# Reading a minibinder's interface with a Vibrio DUF2913 protein

The target is a DUF2913 family protein from Vibrio, possibly a single domain of it: MTDSTFHKQLSDVLTNALLHLYLEVTKSQKFFTTQARNQIIIRYIKPLVKDRRYALVKKRLKTISLMKPAGESIEKRLLQIVDSYQSVINPNDSEKLFRVLTHMEKGGIHSMLTESDDMDDQDILMVSEAKIAESFDADGLMLKPLTLFIKTEHPDVIERELSVLGFFSISASTPPEKTSMYEFTLSPLNT

The starting design is an 84-residue minibinder: MLFRSPFDILLEMKNDPKVKKVLKKYRDELENKELTDELLEKIIKDIAKIHPEYKLNYDAAMEALRGLIEFFRARGIKEELEKN

The predicted pose of the binder on its target:
Amino acid sequence: MTDSTFHKQLSDVLTNALLHLYLEVTKSQKFFTTQARNQIIIRYIKPLVKDRRYALVKKRLKTISLMKPAGESIEKRLLQIVDSYQSVINPNDSEKLFRVLTHMEKGGIHSMLTESDDMDDQDILMVSEAKIAESFDADGLMLKPLTLFIKTEHPDVIERELSVLGFFSISASTPPEKTSMYEFTLSPLNT
Amino acid sequence: MLFRSPFDILLEMKNDPKVKKVLKKYRDELENKELTDELLEKIIKDIAKIHPEYKLNYDAAMEALRGLIEFFRARGIKEELEKN
């Protein structure tokens, strides 16, 4: 939890620094060089180094405040940090899928990309690469539900673990009685 | 008399889901077109329906809107407007 609080506070203060920059540079038609943009960011951050509200991130703010304005773009660096955090807390739908599959891996259920559902391996979660490509657009938005396949003796556990992150609506299809090949369909949540 | 800095208004807009909903209406224009004064006036009028007090600070609210749009453009308009 402390690391989560640190990253949230860091993302918040760096976002505010970027908002300050963009407010300043859009006030006029003047062109702002990289150096001028760096100076605006540094001037905003420097007084915050000793501000109690940001004590958890003091060391990072001090590092930024000591960067040379004539050096590399501080703006670009801040955008990268903020984008990395935003990807963690607000994943797009394709990243949500990756996190679900990673969660399953940690629980011992490996995943495999296959163009066929005739794999016979027990407890391997199979997904079609072609179906992934059809289900998500270039920005990672889920366009239609995605079906995963797994041969398992514990479909109730699989359904629960697919649902635990709360990223998708999960529906299960019971197989014909002679197989243990279950289908789980992931759909976007309505919010 | 309430005077609010453009930065304070910018933070309020950035954190208001209703403002984000207004910006979603203009997603294509914000993503693919030059920001004209006409477009910005349309957007700020819609935002003022949510925040009528911005009429008393219209220049500051417009300045805040320009900064907010620049921030979203730097990070990708579609990605920003589709987040929670």

The site is a helical surface where the target's Leu18, Leu19, Tyr22, Leu23 and Leu79 offer nonpolar area among polar and charged neighbours such as Asn16, Thr26, Lys27 and Asp83. The binder meets it mainly with helices 1 and 5.

All structures and binding outcomes here come from computation, not measurement. Each trial mutates the best design so far, called the parent, and is compared with it.

## 1. Phe7Tyr

The binder's Phe7, in helix 1, lies against the target's Asn16, Leu19, His20, Leu23 and Tyr44. With Phe7Tyr, predicted affinity falls sharply relative to the parent.

The variant has no reliable bound model. Tyrosine adds only a hydroxyl, which may lack room or a hydrogen-bond partner in so enclosed a spot.

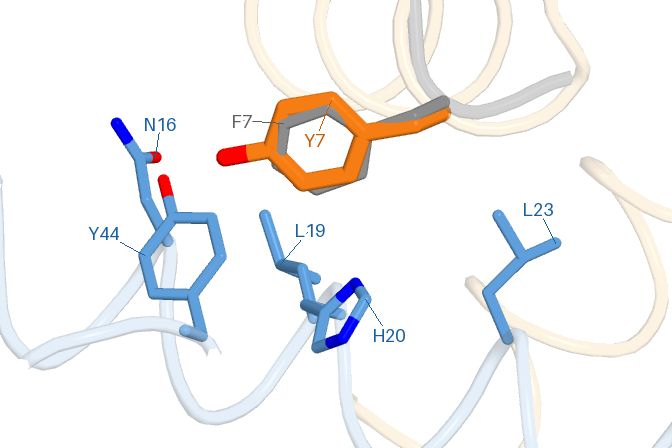
Phe7Tyr on the parent's pose, with the old side chain gray, the new one orange, and target Asn16, Leu19, His20, Leu23 and Tyr44 blue. The close-ups each come from a single predicted structure, whose polar contacts are dashed; only those that persist from model to model count as bonds in the text.

## 2. Asn84Leu

Asn84, the binder's last residue, just grazes the target's Asn90. The predicted outcome of Asn84Leu is a loss against the parent.

Leucine finds no lasting partner, although the binder's Leu10 picks up target Leu23. These contacts do not readily explain the decline.

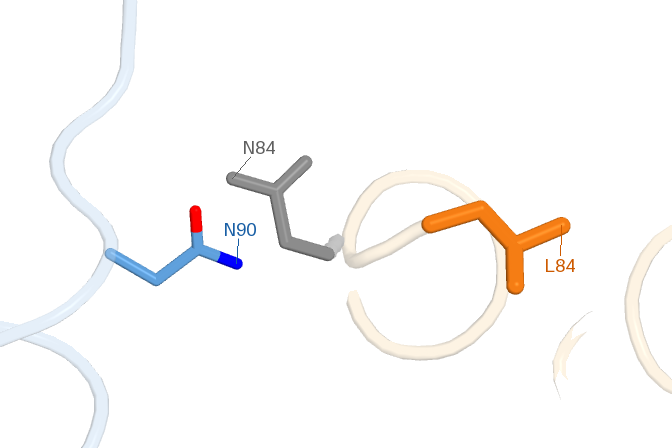
Asn84Leu beside target Asn90.

## 3. Phe71Val

In helix 5, the binder's Phe71 rests on the target's Thr15, Leu18, Leu19 and Tyr22. With Phe71Val, modelled binding appears greatly diminished.

No dependable pose emerges. Valine is hydrophobic but short, and probably cannot cover the surface that the ring spans.

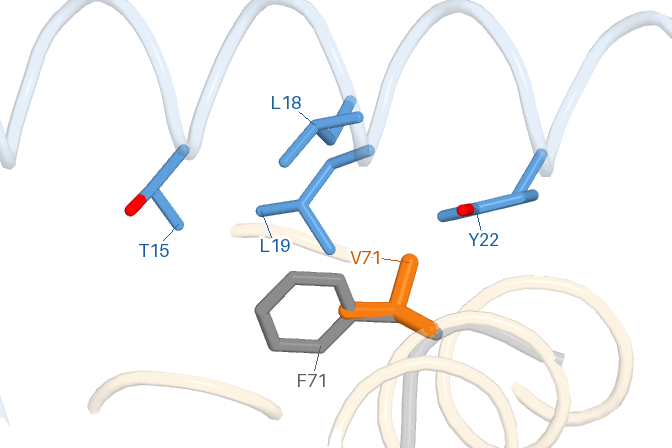
Phe71Val on the parent's pose, with target Thr15, Leu18, Leu19 and Tyr22.

## 4. Ala74Phe, Lys78Asn and Lys83Gln

The binder's Ala74 sits against target Tyr22 and Leu79. Its Lys78, in helix 6, forms salt bridges with target Asp137 and Asp139, while Lys83, in the tail, brushes target Gln86 and Asn90. After all three mutations, predicted affinity drops steeply.

The binder's placement becomes uncertain. A rigid ring could crowd position 74, and asparagine gives up the charge at 78, but their effects cannot be separated.

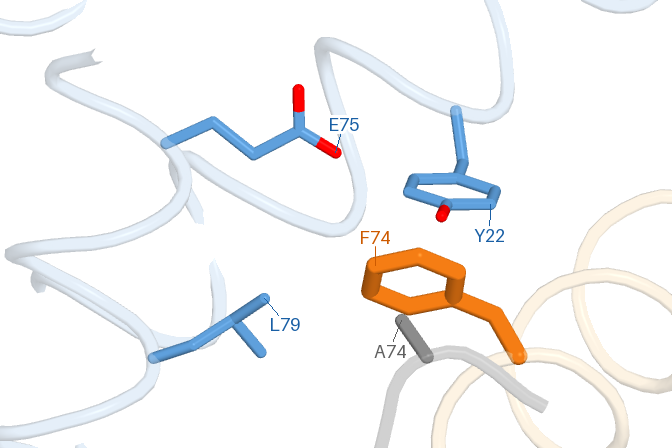
Ala74Phe with target Tyr22, Glu75 and Leu79.

## 5. Pro6Leu

The binder's Pro6, in helix 1, contacts target Leu23. The computed result of Pro6Leu is a large loss.

The complex is no longer modelled with confidence. Leucine might seem a natural partner for another leucine, but proline is compact and restricts the backbone, which may help position the neighbouring Phe7.

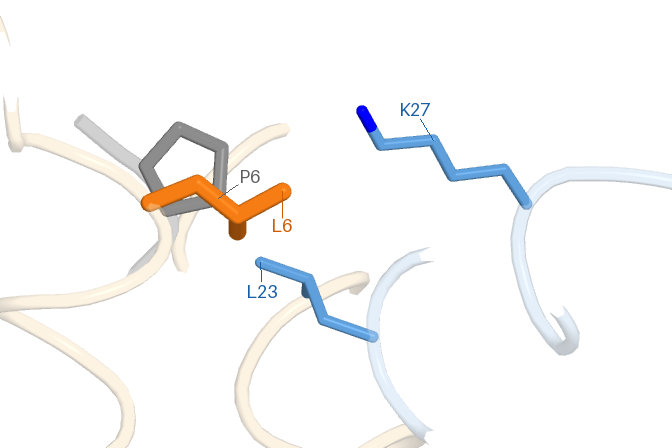
Pro6Leu on the parent's pose, with target Leu23 and Lys27.

## 6. Lys78Glu

The binder's Lys78 pairs with the target's Asp137 and Asp139. In the presence of Lys78Glu, predicted binding appears diminished.

No convincing pose is found. Reversing the charge removes an attraction and probably adds repulsion from the aspartates.

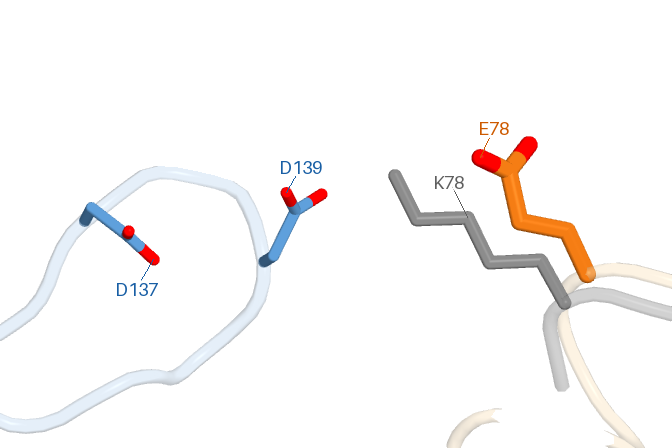
Lys78Glu with target Asp137 and Asp139.

## 7. Phe71Leu

Leucine now replaces the binder's ring that covers target Thr15, Leu18, Leu19 and Tyr22. Predicted affinity decreases greatly relative to the parent.

The bound arrangement is again unresolved. Leucine reaches farther than valine yet fails similarly, suggesting that this patch needs a broad, flat side chain as well as a nonpolar one.

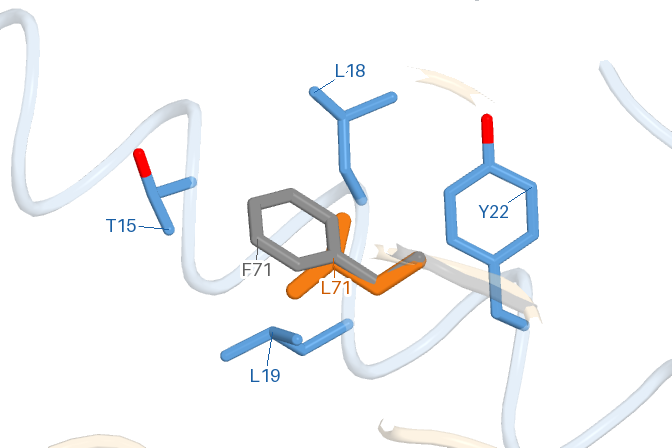
Phe71Leu on the parent's pose, with target Thr15, Leu18, Leu19 and Tyr22.

## 8. Leu11Val

The binder's Leu11, in helix 1, makes only glancing contact with target Asn16 and Leu19. The predicted outcome of Leu11Val is a gain, and this variant becomes the parent.

Valine skims the same residues, while the binder's Lys78 loses its salt bridge to target Asp139. A smaller side chain may let helix 1 settle more comfortably, but the contacts show no clear cause.

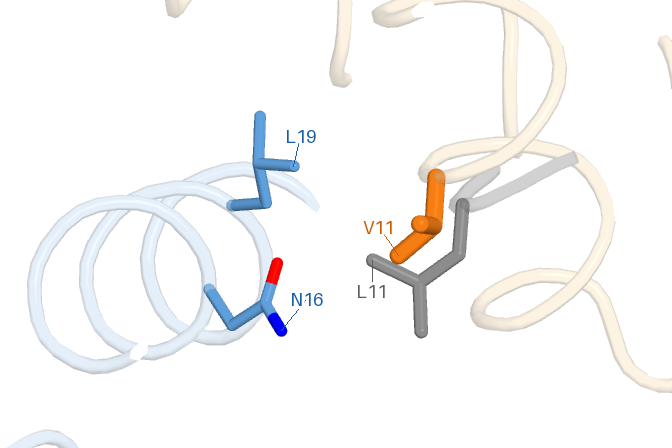
Leu11Val with target Asn16 and Leu19.

## 9. Lys14Asn

One helical turn along, the binder's Lys14 leans on target Leu19. With Lys14Asn, modelled binding appears enhanced, and the mutation joins Val11 in the parent.

Asparagine keeps the Leu19 contact. A short, neutral side chain may be easier to accommodate beside a leucine than a long, charged one, although no new interaction confirms this.

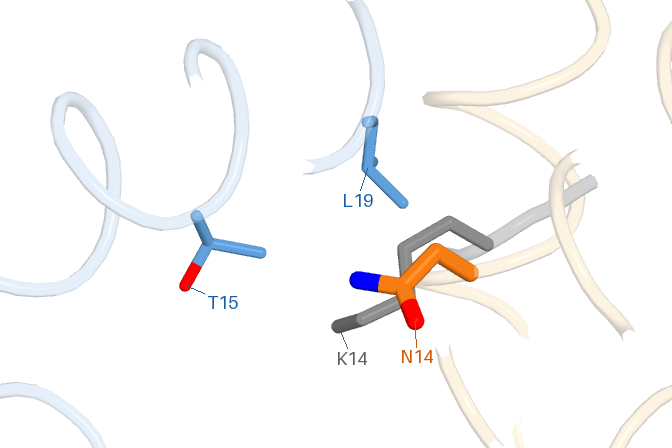
Lys14Asn with target Thr15 and Leu19.

## 10. Glu63Arg, Ala64Asp and Ala74Gln

Along helix 5, the binder's Glu63 lightly touches target Leu23 and Lys27, Ala64 grazes Leu23, and Ala74 rests on Tyr22 and Leu79. With these mutations, predicted affinity falls far below the parent's.

The model offers no trustworthy pose. Arginine brings positive charge toward target Lys27, and aspartate puts a charge near Leu23. Either could hurt, and the glutamine's share is unknown.

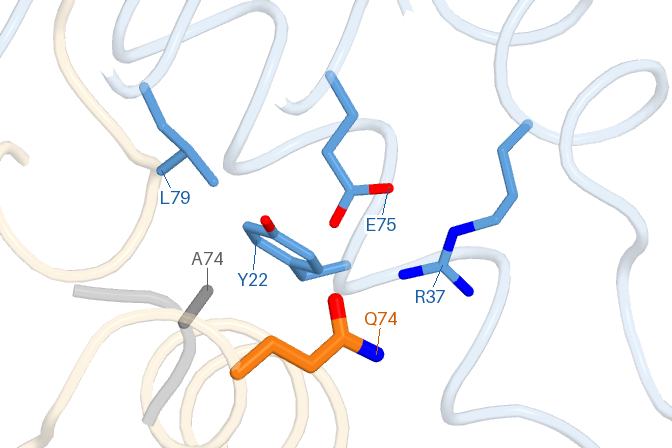
Ala74Gln on the parent's pose, with target Tyr22, Arg37, Glu75 and Leu79.

## 11. Leu10Met, Val11Tyr and Phe71Asp

The binder's Leu10 contacts target Leu19 and Leu23, Val11 skims Asn16 and Leu19, and Phe71 covers the patch around Leu18 and Tyr22. The computed outcome for the trio is a heavy loss.

No pose stands out. Given the earlier replacements of Phe71, a small, charged aspartate on this nonpolar surface is the leading suspect, though the helix 1 mutations may contribute.

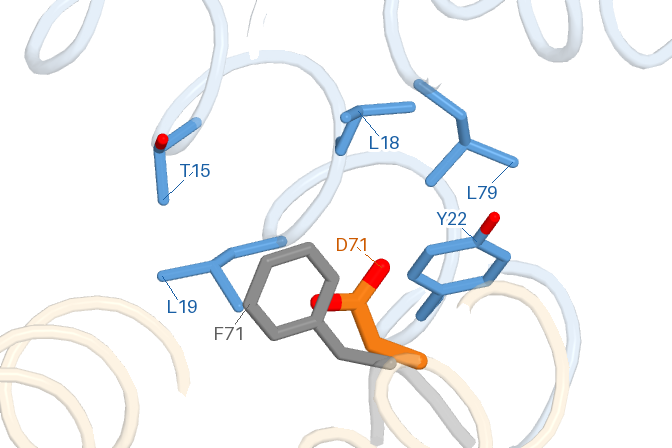
Phe71Asp on the parent's pose, with target Thr15, Leu18, Leu19, Tyr22 and Leu79.

## 12. Gly67Ala

The binder's Gly67, in helix 5, is only marginally in contact with target Tyr22, Leu23 and Thr26. With Gly67Ala, predicted binding appears essentially unaffected, so the parent stays.

The added methyl nestles against Tyr22 and Leu23. There seems to be room for it, but closer packing alone brings no clear benefit.

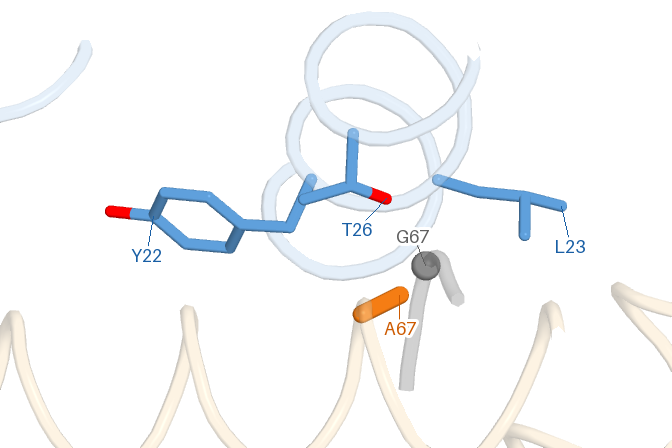
Gly67Ala with target Tyr22, Leu23 and Thr26.

## 13. Glu70Arg

The binder's Glu70, also in helix 5, lies across target Tyr22 and Thr26. Following Glu70Arg, predicted affinity decreases sharply.

The variant cannot be placed reliably. Glutamate has no salt bridge with the target here, so the cause is unclear. Its length or negative charge may suit this edge of the site, not far from target Lys27.

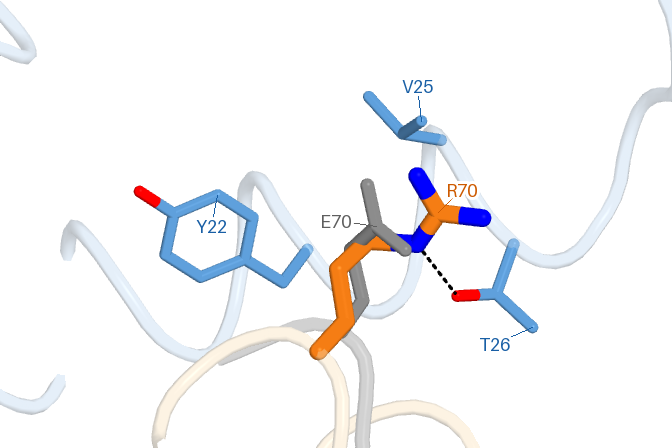
Glu70Arg with target Tyr22, Val25 and Thr26.

## 14. Pro6Asn, Phe7Thr and Val11Leu

In helix 1, the binder's Pro6 meets target Leu23, Phe7 spans the surface from Asn16 to Leu23 and Tyr44, and Val11 brushes Asn16 and Leu19. The predicted result of changing all three is a large loss.

No credible pose remains. Threonine cannot match the ring's coverage, the proline is gone, and restoring Leu11 undoes an earlier gain, so all three could contribute.

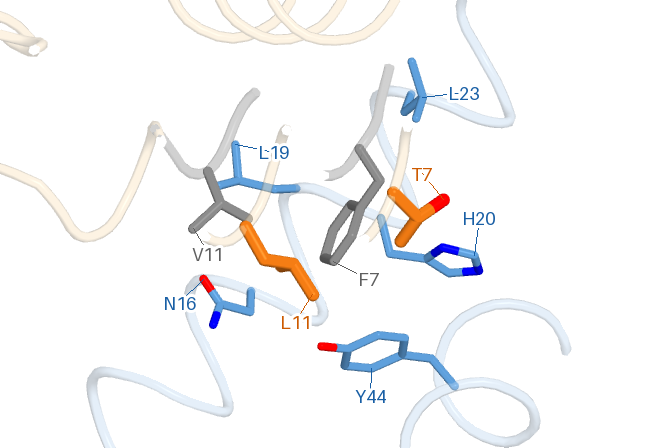
Phe7Thr and Val11Leu with target Asn16, Leu19, His20, Leu23 and Tyr44.

## 15. Ala64Pro, Glu70Arg and Phe71Tyr

The binder's Ala64 grazes target Leu23, Glu70 contacts Tyr22 and Thr26, and Phe71 sits on Thr15, Leu18, Leu19 and Tyr22. With these three replaced, modelled binding appears much diminished.

The binding mode is left undefined. Glu70Arg is very damaging even alone, and proline may distort helix 5, so little can be concluded about tyrosine at 71.

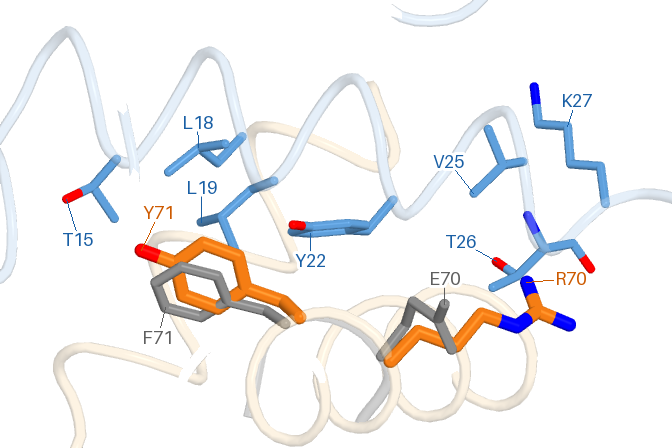
Phe71Tyr and Glu70Arg on the parent's pose, with target residues including Leu18, Leu19, Tyr22 and Thr26.

## 16. Arg66Pro, Gly67Ala and Ala74Lys

The binder's Arg66 just reaches target Thr26, Gly67 skims Tyr22, Leu23 and Thr26, and Ala74 rests on Tyr22 and Leu79. Following these mutations, predicted affinity increases, and all three pass into the parent.

Lys74 keeps both contacts and adds a salt bridge to target Glu75, despite the like charge of target Arg37 nearby. Ala67 fits against Tyr22 and Leu23, while Pro66 still only grazes Thr26. The binder's Glu63 now presses on target Leu23 and forms a salt bridge with Lys27.

Lysine plausibly suits position 74 because its flexible stem can lie on nonpolar surface while its tip pairs with an acid. Phenylalanine and glutamine lack that charge. Gly67Ala alone is neutral, but the gain could come from the lysine, a proline-induced adjustment of the helix, or the combination.

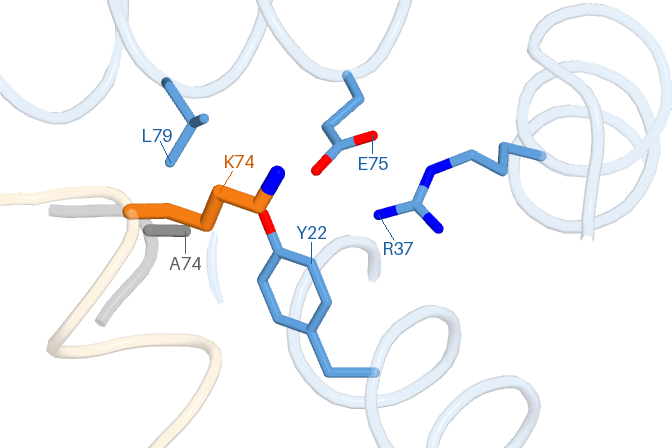
Ala74Lys with target Tyr22, Arg37, Glu75 and Leu79.

## 17. Leu10Glu, Ala67Met and Glu70Leu

The binder's Leu10 contacts target Leu19, Ala67 fits against Tyr22 and Leu23, and Glu70 lies on Tyr22 and Thr26. The computed outcome of this set is a severe loss.

No well-defined complex results. Glutamate brings charge to a leucine surface, methionine may overfill a space suited to glycine or alanine, and position 70 again loses its acid. None is tested alone.

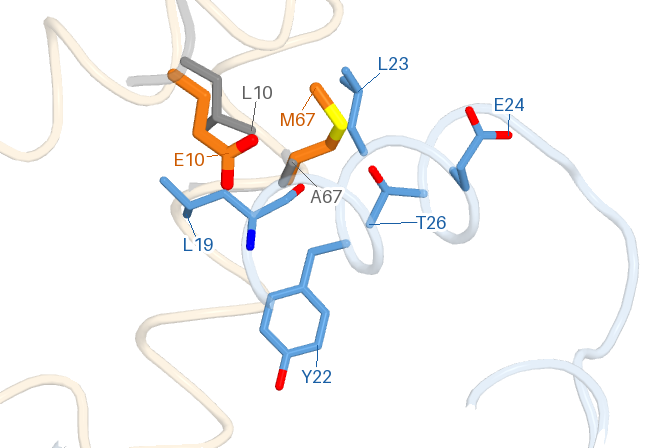
Ala67Met and Leu10Glu on the parent's pose, with target Leu19, Tyr22, Leu23, Glu24 and Thr26.

## The best design and what the target favors

The best design comes from trial 16 and carries Leu11Val, Lys14Asn, Arg66Pro, Gly67Ala and Ala74Lys. It is predicted to bind far better than the starting design, with a confidently modelled interface.

Its sequence is: MLFRSPFDILVEMNNDPKVKKVLKKYRDELENKELTDELLEKIIKDIAKIHPEYKLNYDAAMEALPALIEFFRKRGIKEELEKN

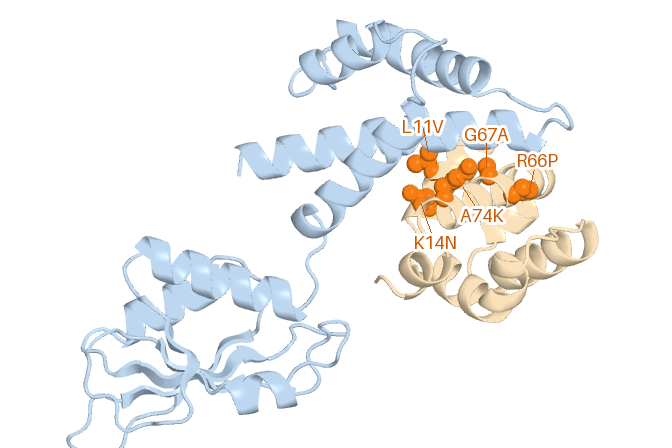
The final complex, with the target pale blue, the binder pale orange, and side chains that differ from the start as orange spheres.

The predictions favor two phenylalanines as the binder's anchors: Phe7 against target Leu19, His20, Leu23 and Tyr44, and Phe71 against Leu18, Leu19 and Tyr22. Pro6 and Leu10 extend this nonpolar contact. Around it, compact side chains are favored, with valine at 11, asparagine at 14, and alanine or glycine at 67.

At the rim, the best model pairs binder Glu63 with target Lys27, binder Lys74 with target Glu75, and binder Arg75 with target Asp83. It also keeps Glu70 against target Tyr22 and Thr26. Lys74 and Pro66 are supported only as part of a combination.

The predictions argue against tyrosine at 7, smaller aliphatic residues at 71, leucine at 6 or 84, and charge reversal at 70 or 78. Less certainly, they discourage charges against the target's leucines and bulk at 67.